# Editing an antibody Fv against a RidA family protein

The surface this antibody covered, on a RidA family protein, was made of helices and the loops beside them, with many charged and polar side chains. All structures and binding outcomes here came from computational prediction, and none was measured in an experiment.

Target sequence: MSTVVRGGDFLFVRGLTAVDPQSGERVRGTTASETRQILTHLKQLLEAAGSSLERVVKVNVWLHSMLEAPNMNEVYARFFSDPPPARTVCGARLPDGVKVIIECTALA

Starting Fv: VH: QVQLQESGPGLVAPSQSLSITCTVSGFSLTSAFINWVRQPPGKGLEWLGMIGNDGYTSYNSALKSRLSISKDNSKSQVFLKMNSLHTDDTARYYCARFPTRPKSYWGQGTTVTVSS VL: DIVLTQSPASLSASVGETVTITCRASGNVDDMLAWYQQKQGKSPQLLVYYADNLADGVPSRFSGSGSGTQYSLKINSLQPDDFGSYYCQHDGDGPKTFGGGTKLEIK

Computed backbone of the complex, before any changes:
């Protein structure tokens, strides 16, 4: 499965979870720590592809519980400045132990 | 050019209520989390609570029953209210924007003395 | 709420020395830990975020480390401007509690 795919003027980043980038093992943390790790990894992926967080135009966030949205949002706001990208946040049944999944579309 | 400034009453009698206003500039409250922190004279920092970009509030568990945080996005103002003041509530009160990037922004703080 | 215990509460040191301040959390904070410096009469300033990332403008003689419940701030080659108070803060899920502080004084 590709992590980043270019289509026209856009980069499409697959749903990311908090994982150790060396082992590929899932990092089991709090909602805040998973959000931080995912968005730190997203920043690195975009920069490696010649883009940046400032070039993100759409974000989709899936939470294991919408009750956790405030904990995710507090960390999320640290990574995206004014104006933020368009965003959807939903609750969903996520893989075992995962609290947060984030995907995005960015300008290439 | 990000700035935060607290404005408070200075001196307040015990059992009364405290109201402090944080006025912000250089960013929109619809994109930020604002925190309230106090520091009694000669003592450490104590987190009081926060208000999120969407209006979500969270409070220090020990103080929750006496605290209320609200905001007016159009006026760029955040409000702290604390009821049932004690002399132990004497402190310097700060509003702060914790890091959205590798910086934090704090107001200068305003001193509130609770004394009869 | 997470309780943060800082050690030592106060510390005397000379210019040029290396010091370490510790912060122990009552539960796992998953590197959602920050360090602040506060000079007398001034607002706190961020030094370190996410346990080990230096804030903008912070000299490289400062470093953060740790994981889980145990964290440290190390200051190499103390300068006159480094004397003041230092606080750790949990900035993860729930209340953003501070440690009790460490006062660093010139010997």
């Amino acid at each position: 499965m590709s992590t980043v795919v270019r289509g026209g003027d856009f980069l499409f980043v697959r749903g990311l979870t908090a994982v150790d980038p060396q082992s590929g093992e899932r990092v089991r943390g709090t909602t805040a720590s998973e959000t931080r790790q995912i968005l730190t990894h997203l920043k690195q992926l975009l920069e490696a592809a010649g883009s940046s967080l400032e070039r993100v135009v759409k974000v989709n966030v899936w939470l294991h519980s919408m009750l956790e949205a405030p904990n995710m949002n507090e960390v999320y706001a640290r990574f995206f400045s004014d104006p933020p990208p368009a965003r959807t946040v939903c609750g969903a049944r996520l893989p075992d132990g995962v609290k947060v999944i984030i995907e995005c579309t960015a300008l290439a | 050019q990000v700035q935060l400034q607290e404005s408070g009453p200075g001196l307040v009698a015990p059992s009364q209520s405290l109201s402090i206003t944080c006025t912000v500039s250089g960013f929109s409250l619809t994109s930020a989390f604002i925190n309230w922190v106090r520091q009694p004279p000669g003592k450490g920092l104590e987190w009081l609570g926060m208000i999120g970009n969407d209006g979500y509030t969270s409070y220090n568990s020990a103080l929750k029953s006496r605290l209320s945080i609200s905001k007016d996005n159009s006026k760029s103002q955040v409000f702290l209210k604390m009821n049932s003041l004690h002399t132990d509530d004497t402190a310097r009160y700060y509003c702060a924007r914790f890091p959205t990037r590798p910086k934090s922004y704090w107001g200068q703080g305003t001193t509130v003395t609770v004394s009869s | 709420d997470i309780v943060l215990t800082q050690s030592p509460a106060s510390l005397s040191a000379s210019v040029g020395e290396t010091v370490t301040i510790t912060c122990r959390a009552s539960g796992n904070v998953d590197d959602m830990l920050a360090w602040y410096q506060q000079k007398q009469g001034k607002s706190p300033q961020l030094l370190v975020y996410y346990a080990d990332n230096l804030a903008d403008g912070v000299p490289s003689r400062f470093s953060g480390s740790g994981s889980g419940t145990q964290y440290s701030l190390k200051i190499n080659s103390l300068q006159p401007d480094d004397f003041g108070s230092y606080y750790c803060q949990h900035d993860g899920d729930g209340p953003k509690t501070f440690g009790g502080g460490t006062k660093l004084e010139i010997k």

Binder residues are marked VH or VL, and unmarked residues belong to the target. Numbering runs sequentially along each chain, without an antibody scheme. Each variant was made from the parent, the best design up to that point.

Variant 1 combined VH N53D, VH R101G and VL D30Y. VH N53 had no steady contact, VH R101 grazed R78, and VL D30 hydrogen-bonded to S33 and the T30 backbone. Predicted binding was far weaker. The Fv could not be placed reliably, leaving the cause unclear.

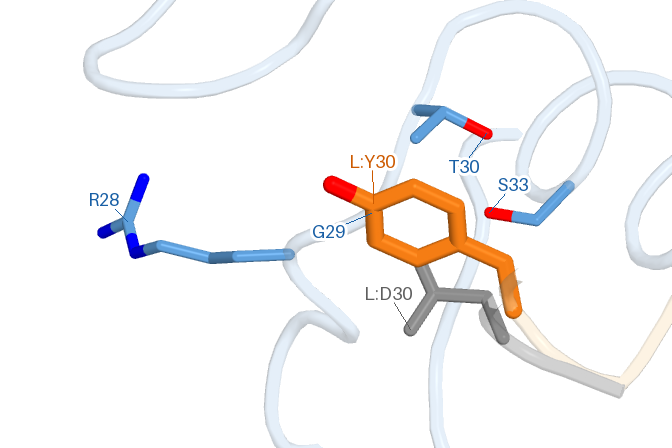
VL D30Y near R28, G29, T30 and S33, with the old side chain gray, the new one orange and target residues blue. The close-ups each come from a single predicted structure, whose polar contacts are dashed; the description keeps to bonds found in a majority of the models.

Variant 2 made VH F33L, VL D31I and VL Y50F. VH F33 lay against N73, E74 and A77, while VL Y50 rested on R36, which VL D31 only brushed. The variant was predicted to bind much more weakly. No dependable complex emerged; leucine may cover the helix less well than a flat ring.

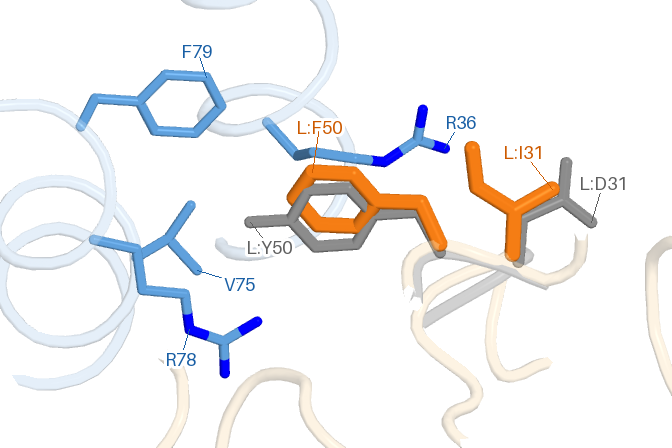
VL Y50F and VL D31I near R36 and R78.

Variant 3 paired VL D93H with VL G94S. The aspartate hydrogen-bonded to the backbone of T31 and A32, and the glycine backbone to N71. Modelled binding fell sharply, with no trustworthy pose. Histidine may be a poor substitute for a compact carboxylate that accepts backbone hydrogen bonds.

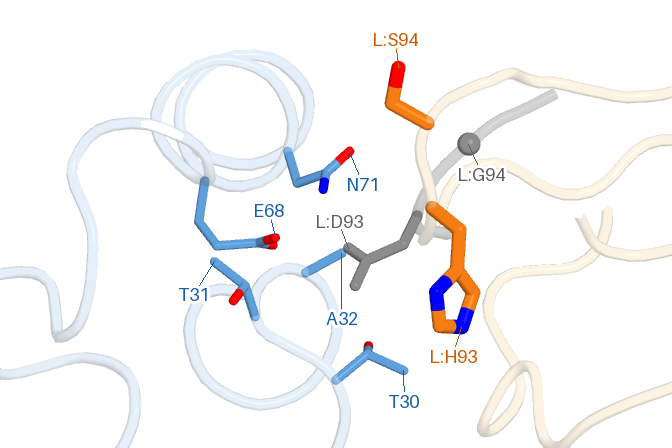
VL D93H and VL G94S near T31, A32 and N71.

Variant 4 introduced VH Y56N, where tyrosine leaned on P70, and VH R101K, where arginine skimmed R78. It was predicted to bind more tightly and became the parent. The asparagine scarcely reached P70, but the lysine lay against F79, perhaps a useful match between its hydrocarbon stem and the ring.

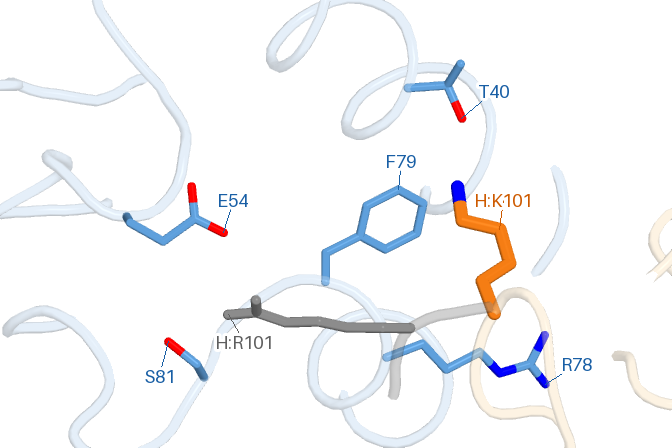
VH R101K near E54, R78 and F79.

Variant 5 carried VH T57I, P99Q and T100A. Only the proline had a steady partner, R78. Predicted binding was about the same, so the parent stayed. The glutamine touched R78 and hydrogen-bonded to E74, without evident net benefit.

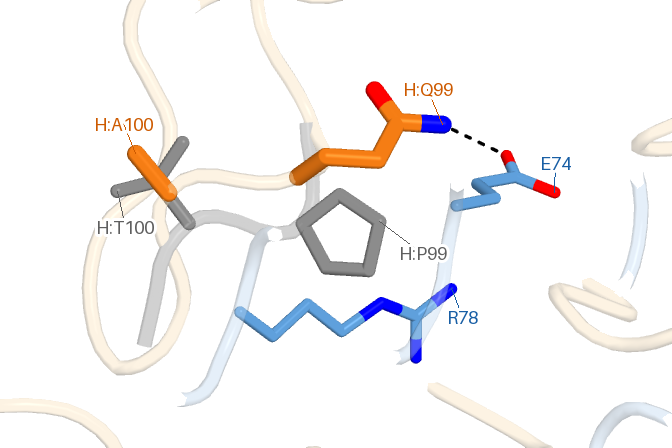
VH P99Q and VH T100A near E74 and R78.

Variant 6 joined VH P99E to VL D30L, replacing residues that touched R78 and S33 respectively. The prediction was for far weaker binding. Leucine contacted G29, T30 and S33, but glutamate sat against E74, where like charges probably repelled. The VL G94 bond to N71 also disappeared.

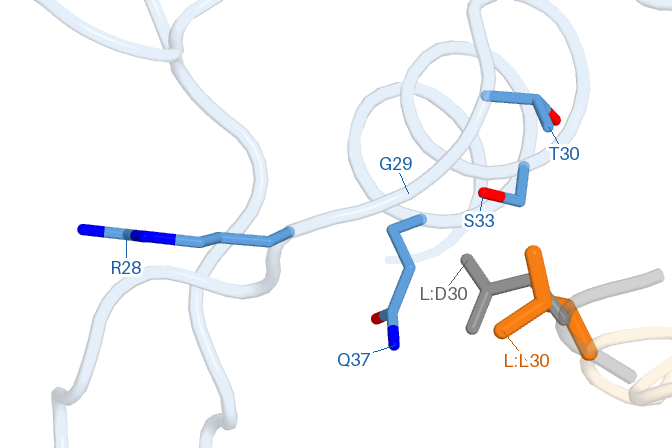
VL D30L near G29, T30 and S33.

Variant 7 made VH S28I, VL D91N and VL D93G. The serine grazed D82, VL D91 formed a salt bridge with R78, and VL D93 held the backbone of T31 and A32. This Fv was predicted to bind much more weakly. Its placement was uncertain, plausibly because two anchoring carboxylates were gone.

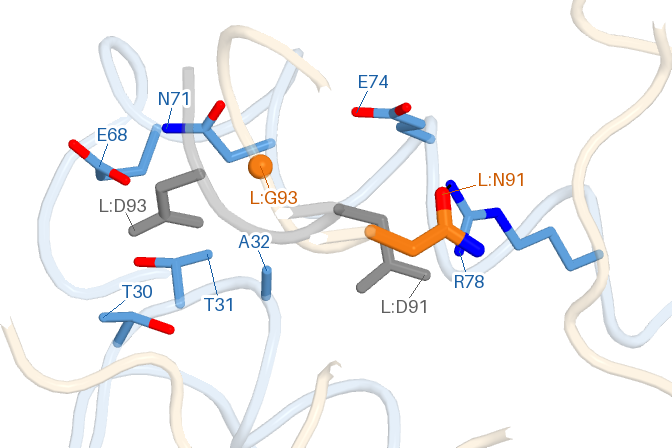
VL D91N and VL D93G near T31, A32 and R78.

Variant 8 tried VL D91Y and VL G92R, at the R78 salt bridge and a faint contact with A32. Computed binding dropped steeply, and no reliable pose formed. Removing an acid while adding a base may have made the loop inhospitable to R78.

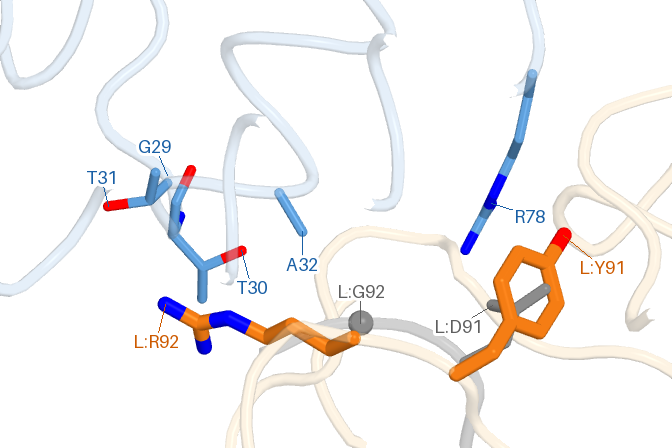
VL D91Y and VL G92R near A32 and R78.

Variant 9 exchanged two aspartates through VH D54F and VL D30N. The first brushed N73, and the second hydrogen-bonded to S33. Far weaker binding was predicted. Without a credible complex, the contacts offered no explanation.

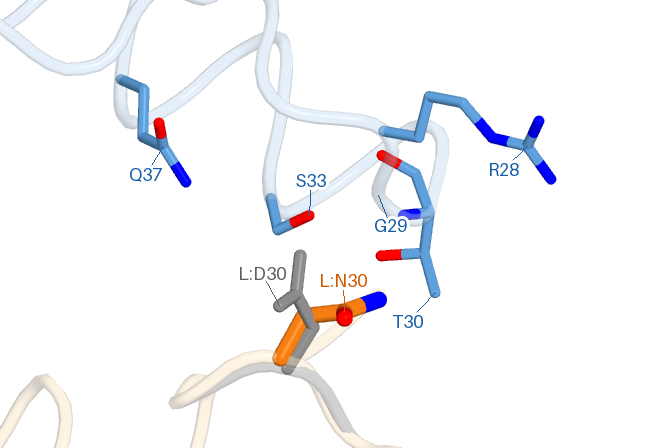
VL D30N near T30 and S33.

Variant 10 brought together VH P99Q, VH T100A and VL D30Y. The proline touched R78, the threonine had no steady partner, and the aspartate bonded to S33. Predicted to bind more tightly, it became the parent. Tyrosine spread across G29, T30 and S33, with a backbone hydrogen bond to R36, while VH K101 gained a salt bridge to E54. The ring probably suited this loop, although it was never tested alone. Its presence in variant 1 suggests that the accompanying edits mattered.

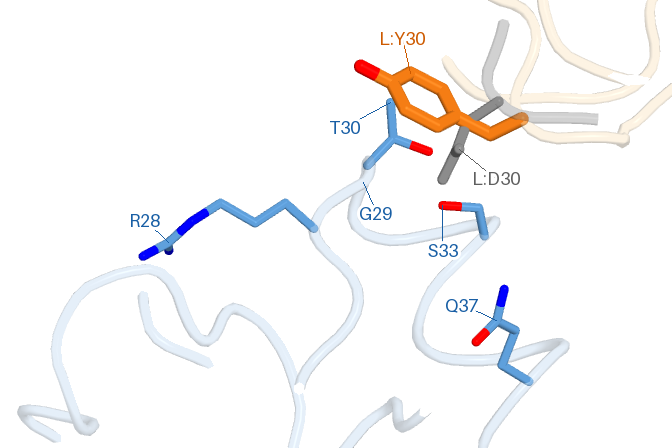
VL D30Y near G29, T30 and S33.

Variant 11 comprised VH Q99Y, VL M32T and VL D93T. Glutamine met R78, methionine covered A32, S33 and R36, and aspartate bonded to the T31 and A32 backbone. The Fv was predicted to bind far more weakly and had no convincing pose. Either threonine may have removed an important contact.

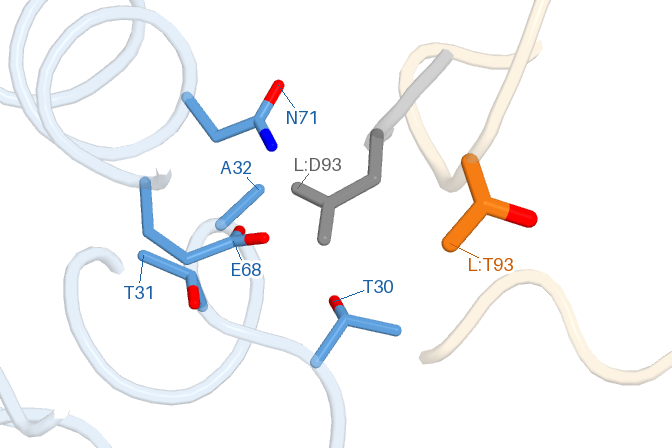
VL D93T near T31, A32 and N71.

Variant 12 introduced three rings: VH S28F, VH M50Y and VL D93F. The old residues respectively grazed D82, rested on E74 and bonded to the T31 and A32 backbone. Expected binding was much weaker, with the pose unresolved. A phenylalanine side chain cannot replace those hydrogen bonds, and crowding may have contributed.

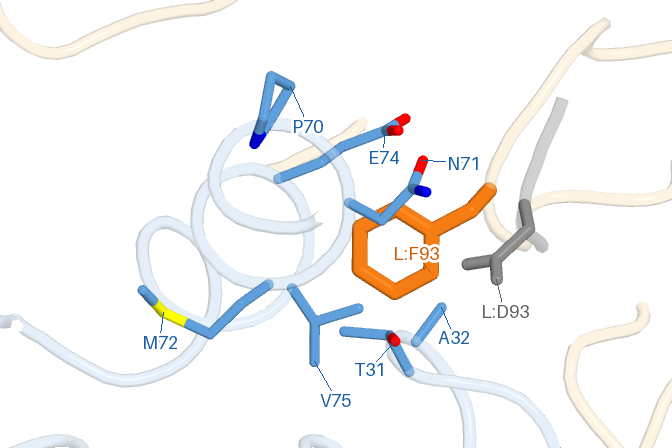
VL D93F near T31, A32 and N71.

Variant 13 made VL V29L and VL G94A. Valine had no steady contact, and glycine by now only brushed N71. Predicted binding tightened, and both edits were kept. The alanine backbone bonded to N71, and VL Y50 and VL D91 regained hydrogen bonds to R78, though VL D93 lost its bond to T31. The slightly larger side chains may have steadied the VL loops.

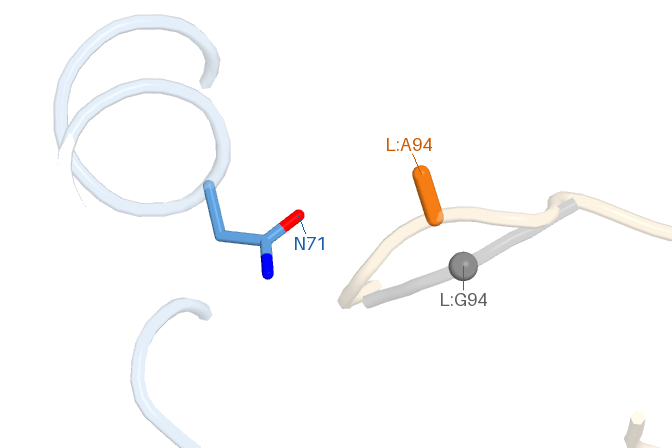
VL G94A beside N71.

Variant 14 combined VH T57I and VH P102G, at positions without steady target contacts. It was predicted to bind more tightly and took over as parent. Neither new residue engaged the target, but VH A100 replaced VH Q99 against R78, VH K101 met F79, and VL Y30 reached R28. The effect was presumably indirect, perhaps through a change in loop shape.

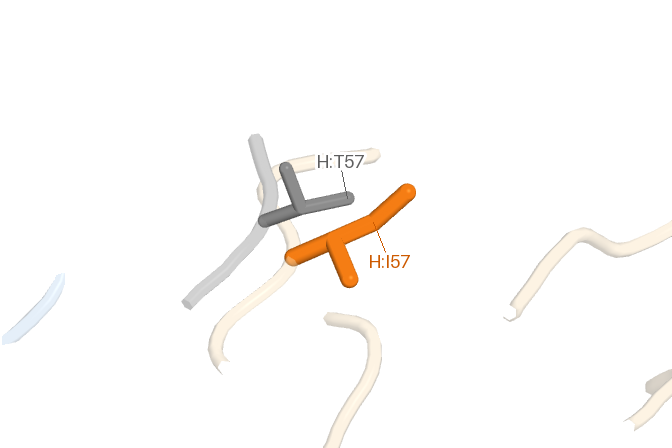
VH T57I, with no target residue close enough to draw.

Variant 15 paired VH F33Y with VL G92N. Phenylalanine covered N73, E74 and A77, while glycine skimmed A32 and E74. The pair weakened predicted binding. Asparagine added a hydrogen bond to T30, but tyrosine missed A77, and VH A100 and VH K101 lost their packing against R78 and F79. Those losses may have outweighed the new bond.

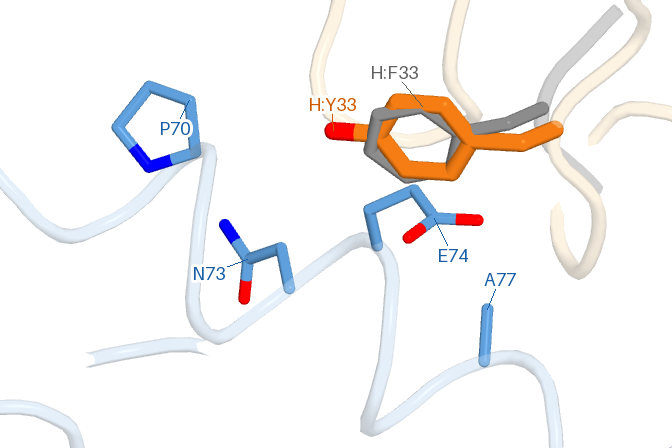
VH F33Y near N73, E74 and A77.

Variant 16 carried VH N56Y, VL G92L and VL A94P. Asparagine touched P70, glycine grazed A32 and E74, and the alanine backbone bonded to N71. Modelled binding was essentially unchanged, and the parent remained. Tyrosine kept the P70 contact and leucine reached T30, while proline, which lacks a backbone NH, lost the N71 bond. Gains and losses possibly cancelled.

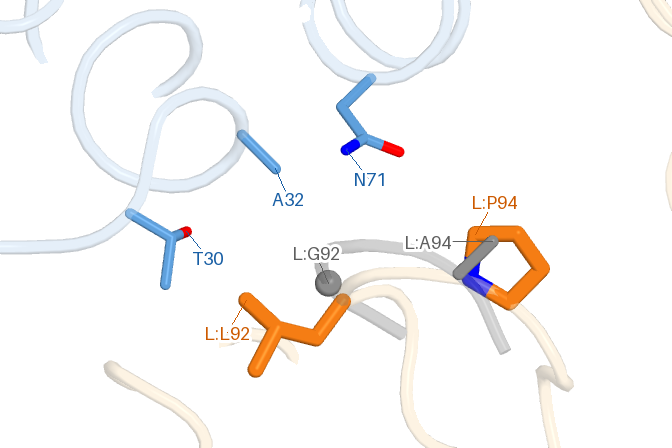
VL G92L and VL A94P near T30, A32 and N71.

Variant 17 restored starting residues through VH K101R, VL Y30D and VL A94G. Lysine engaged E54, F79 and S81, tyrosine covered R28 to T30 and S33, and alanine bonded to N71. The result was predicted to bind more weakly. The N71 bond survived and arginine still touched F79, but the E54 salt bridge and the packing against R28 and G29 vanished, which likely explained the decline.

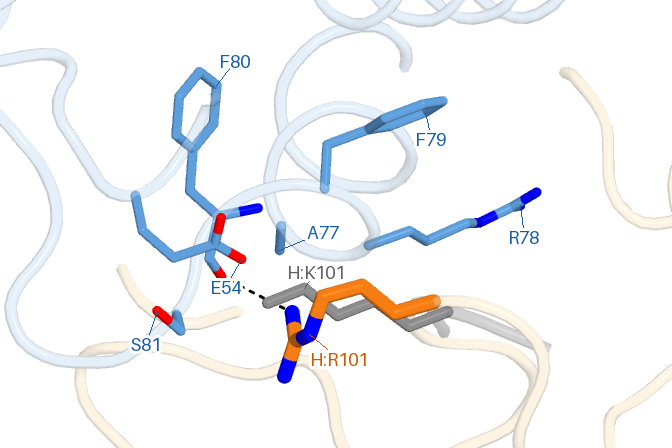
VH K101R near E54, F79 and S81.

Variant 18 made VH Q99D, where glutamine brushed R78, and VL M32T, where methionine spanned A32, S33 and R36. Binding was computed to be far weaker. Threonine reached only S33, and VH K101 lost F79 and S81. Both the shorter VL side chain and another acid near E74 were plausible causes.

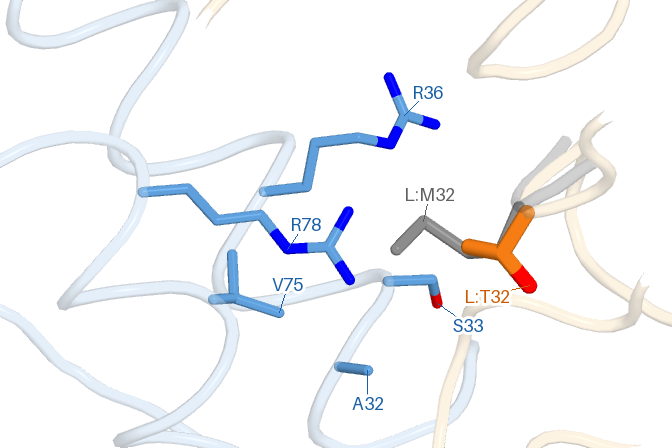
VL M32T near A32, S33 and R36.

The best design overall was variant 14, predicted to bind far more tightly than the starting Fv, with a confidently modelled interface. It carried VH Y56N, T57I, P99Q, T100A, R101K and P102G, together with VL V29L, D30Y and G94A.

Final Fv: VH: QVQLQESGPGLVAPSQSLSITCTVSGFSLTSAFINWVRQPPGKGLEWLGMIGNDGNISYNSALKSRLSISKDNSKSQVFLKMNSLHTDDTARYYCARFQAKGKSYWGQGTTVTVSS VL: DIVLTQSPASLSASVGETVTITCRASGNLYDMLAWYQQKQGKSPQLLVYYADNLADGVPSRFSGSGSGTQYSLKINSLQPDDFGSYYCQHDGDAPKTFGGGTKLEIK

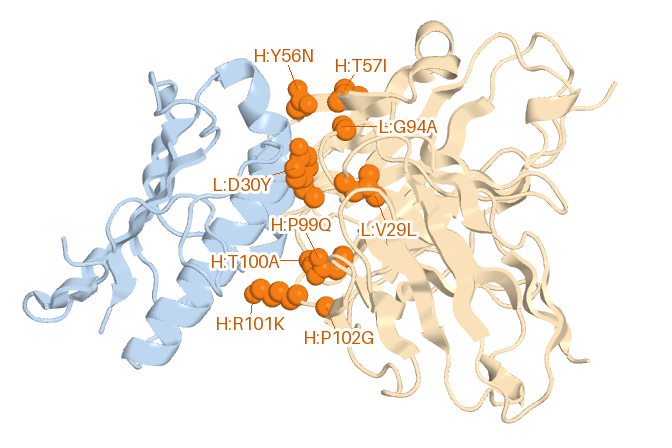
The final complex, with the target pale blue, the binder pale orange and side chains that differ from the start as orange spheres.

Against this target, the predictions favored a precise polar core: VL D91 paired with R78, VL K96 paired with E74, VL D93 bonded to the backbone around A32, and a small residue at VL 94 offering its backbone to N71. Around it they favored broad packing, with phenylalanine at VH 33 over N73, E74 and A77, methionine at VL 32 across A32, S33 and R36, and tyrosine at VL 30 along the R28 to T30 loop. Lysine at VH 101 supplied both a charge for E54 and a nonpolar stem for F79.

The predictions disfavored variants that replaced VL D91 or VL D93, shortened VL M32, altered VH F33 or put an acid at VH 99. Because edits always came in groups, each of these preferences remains an inference.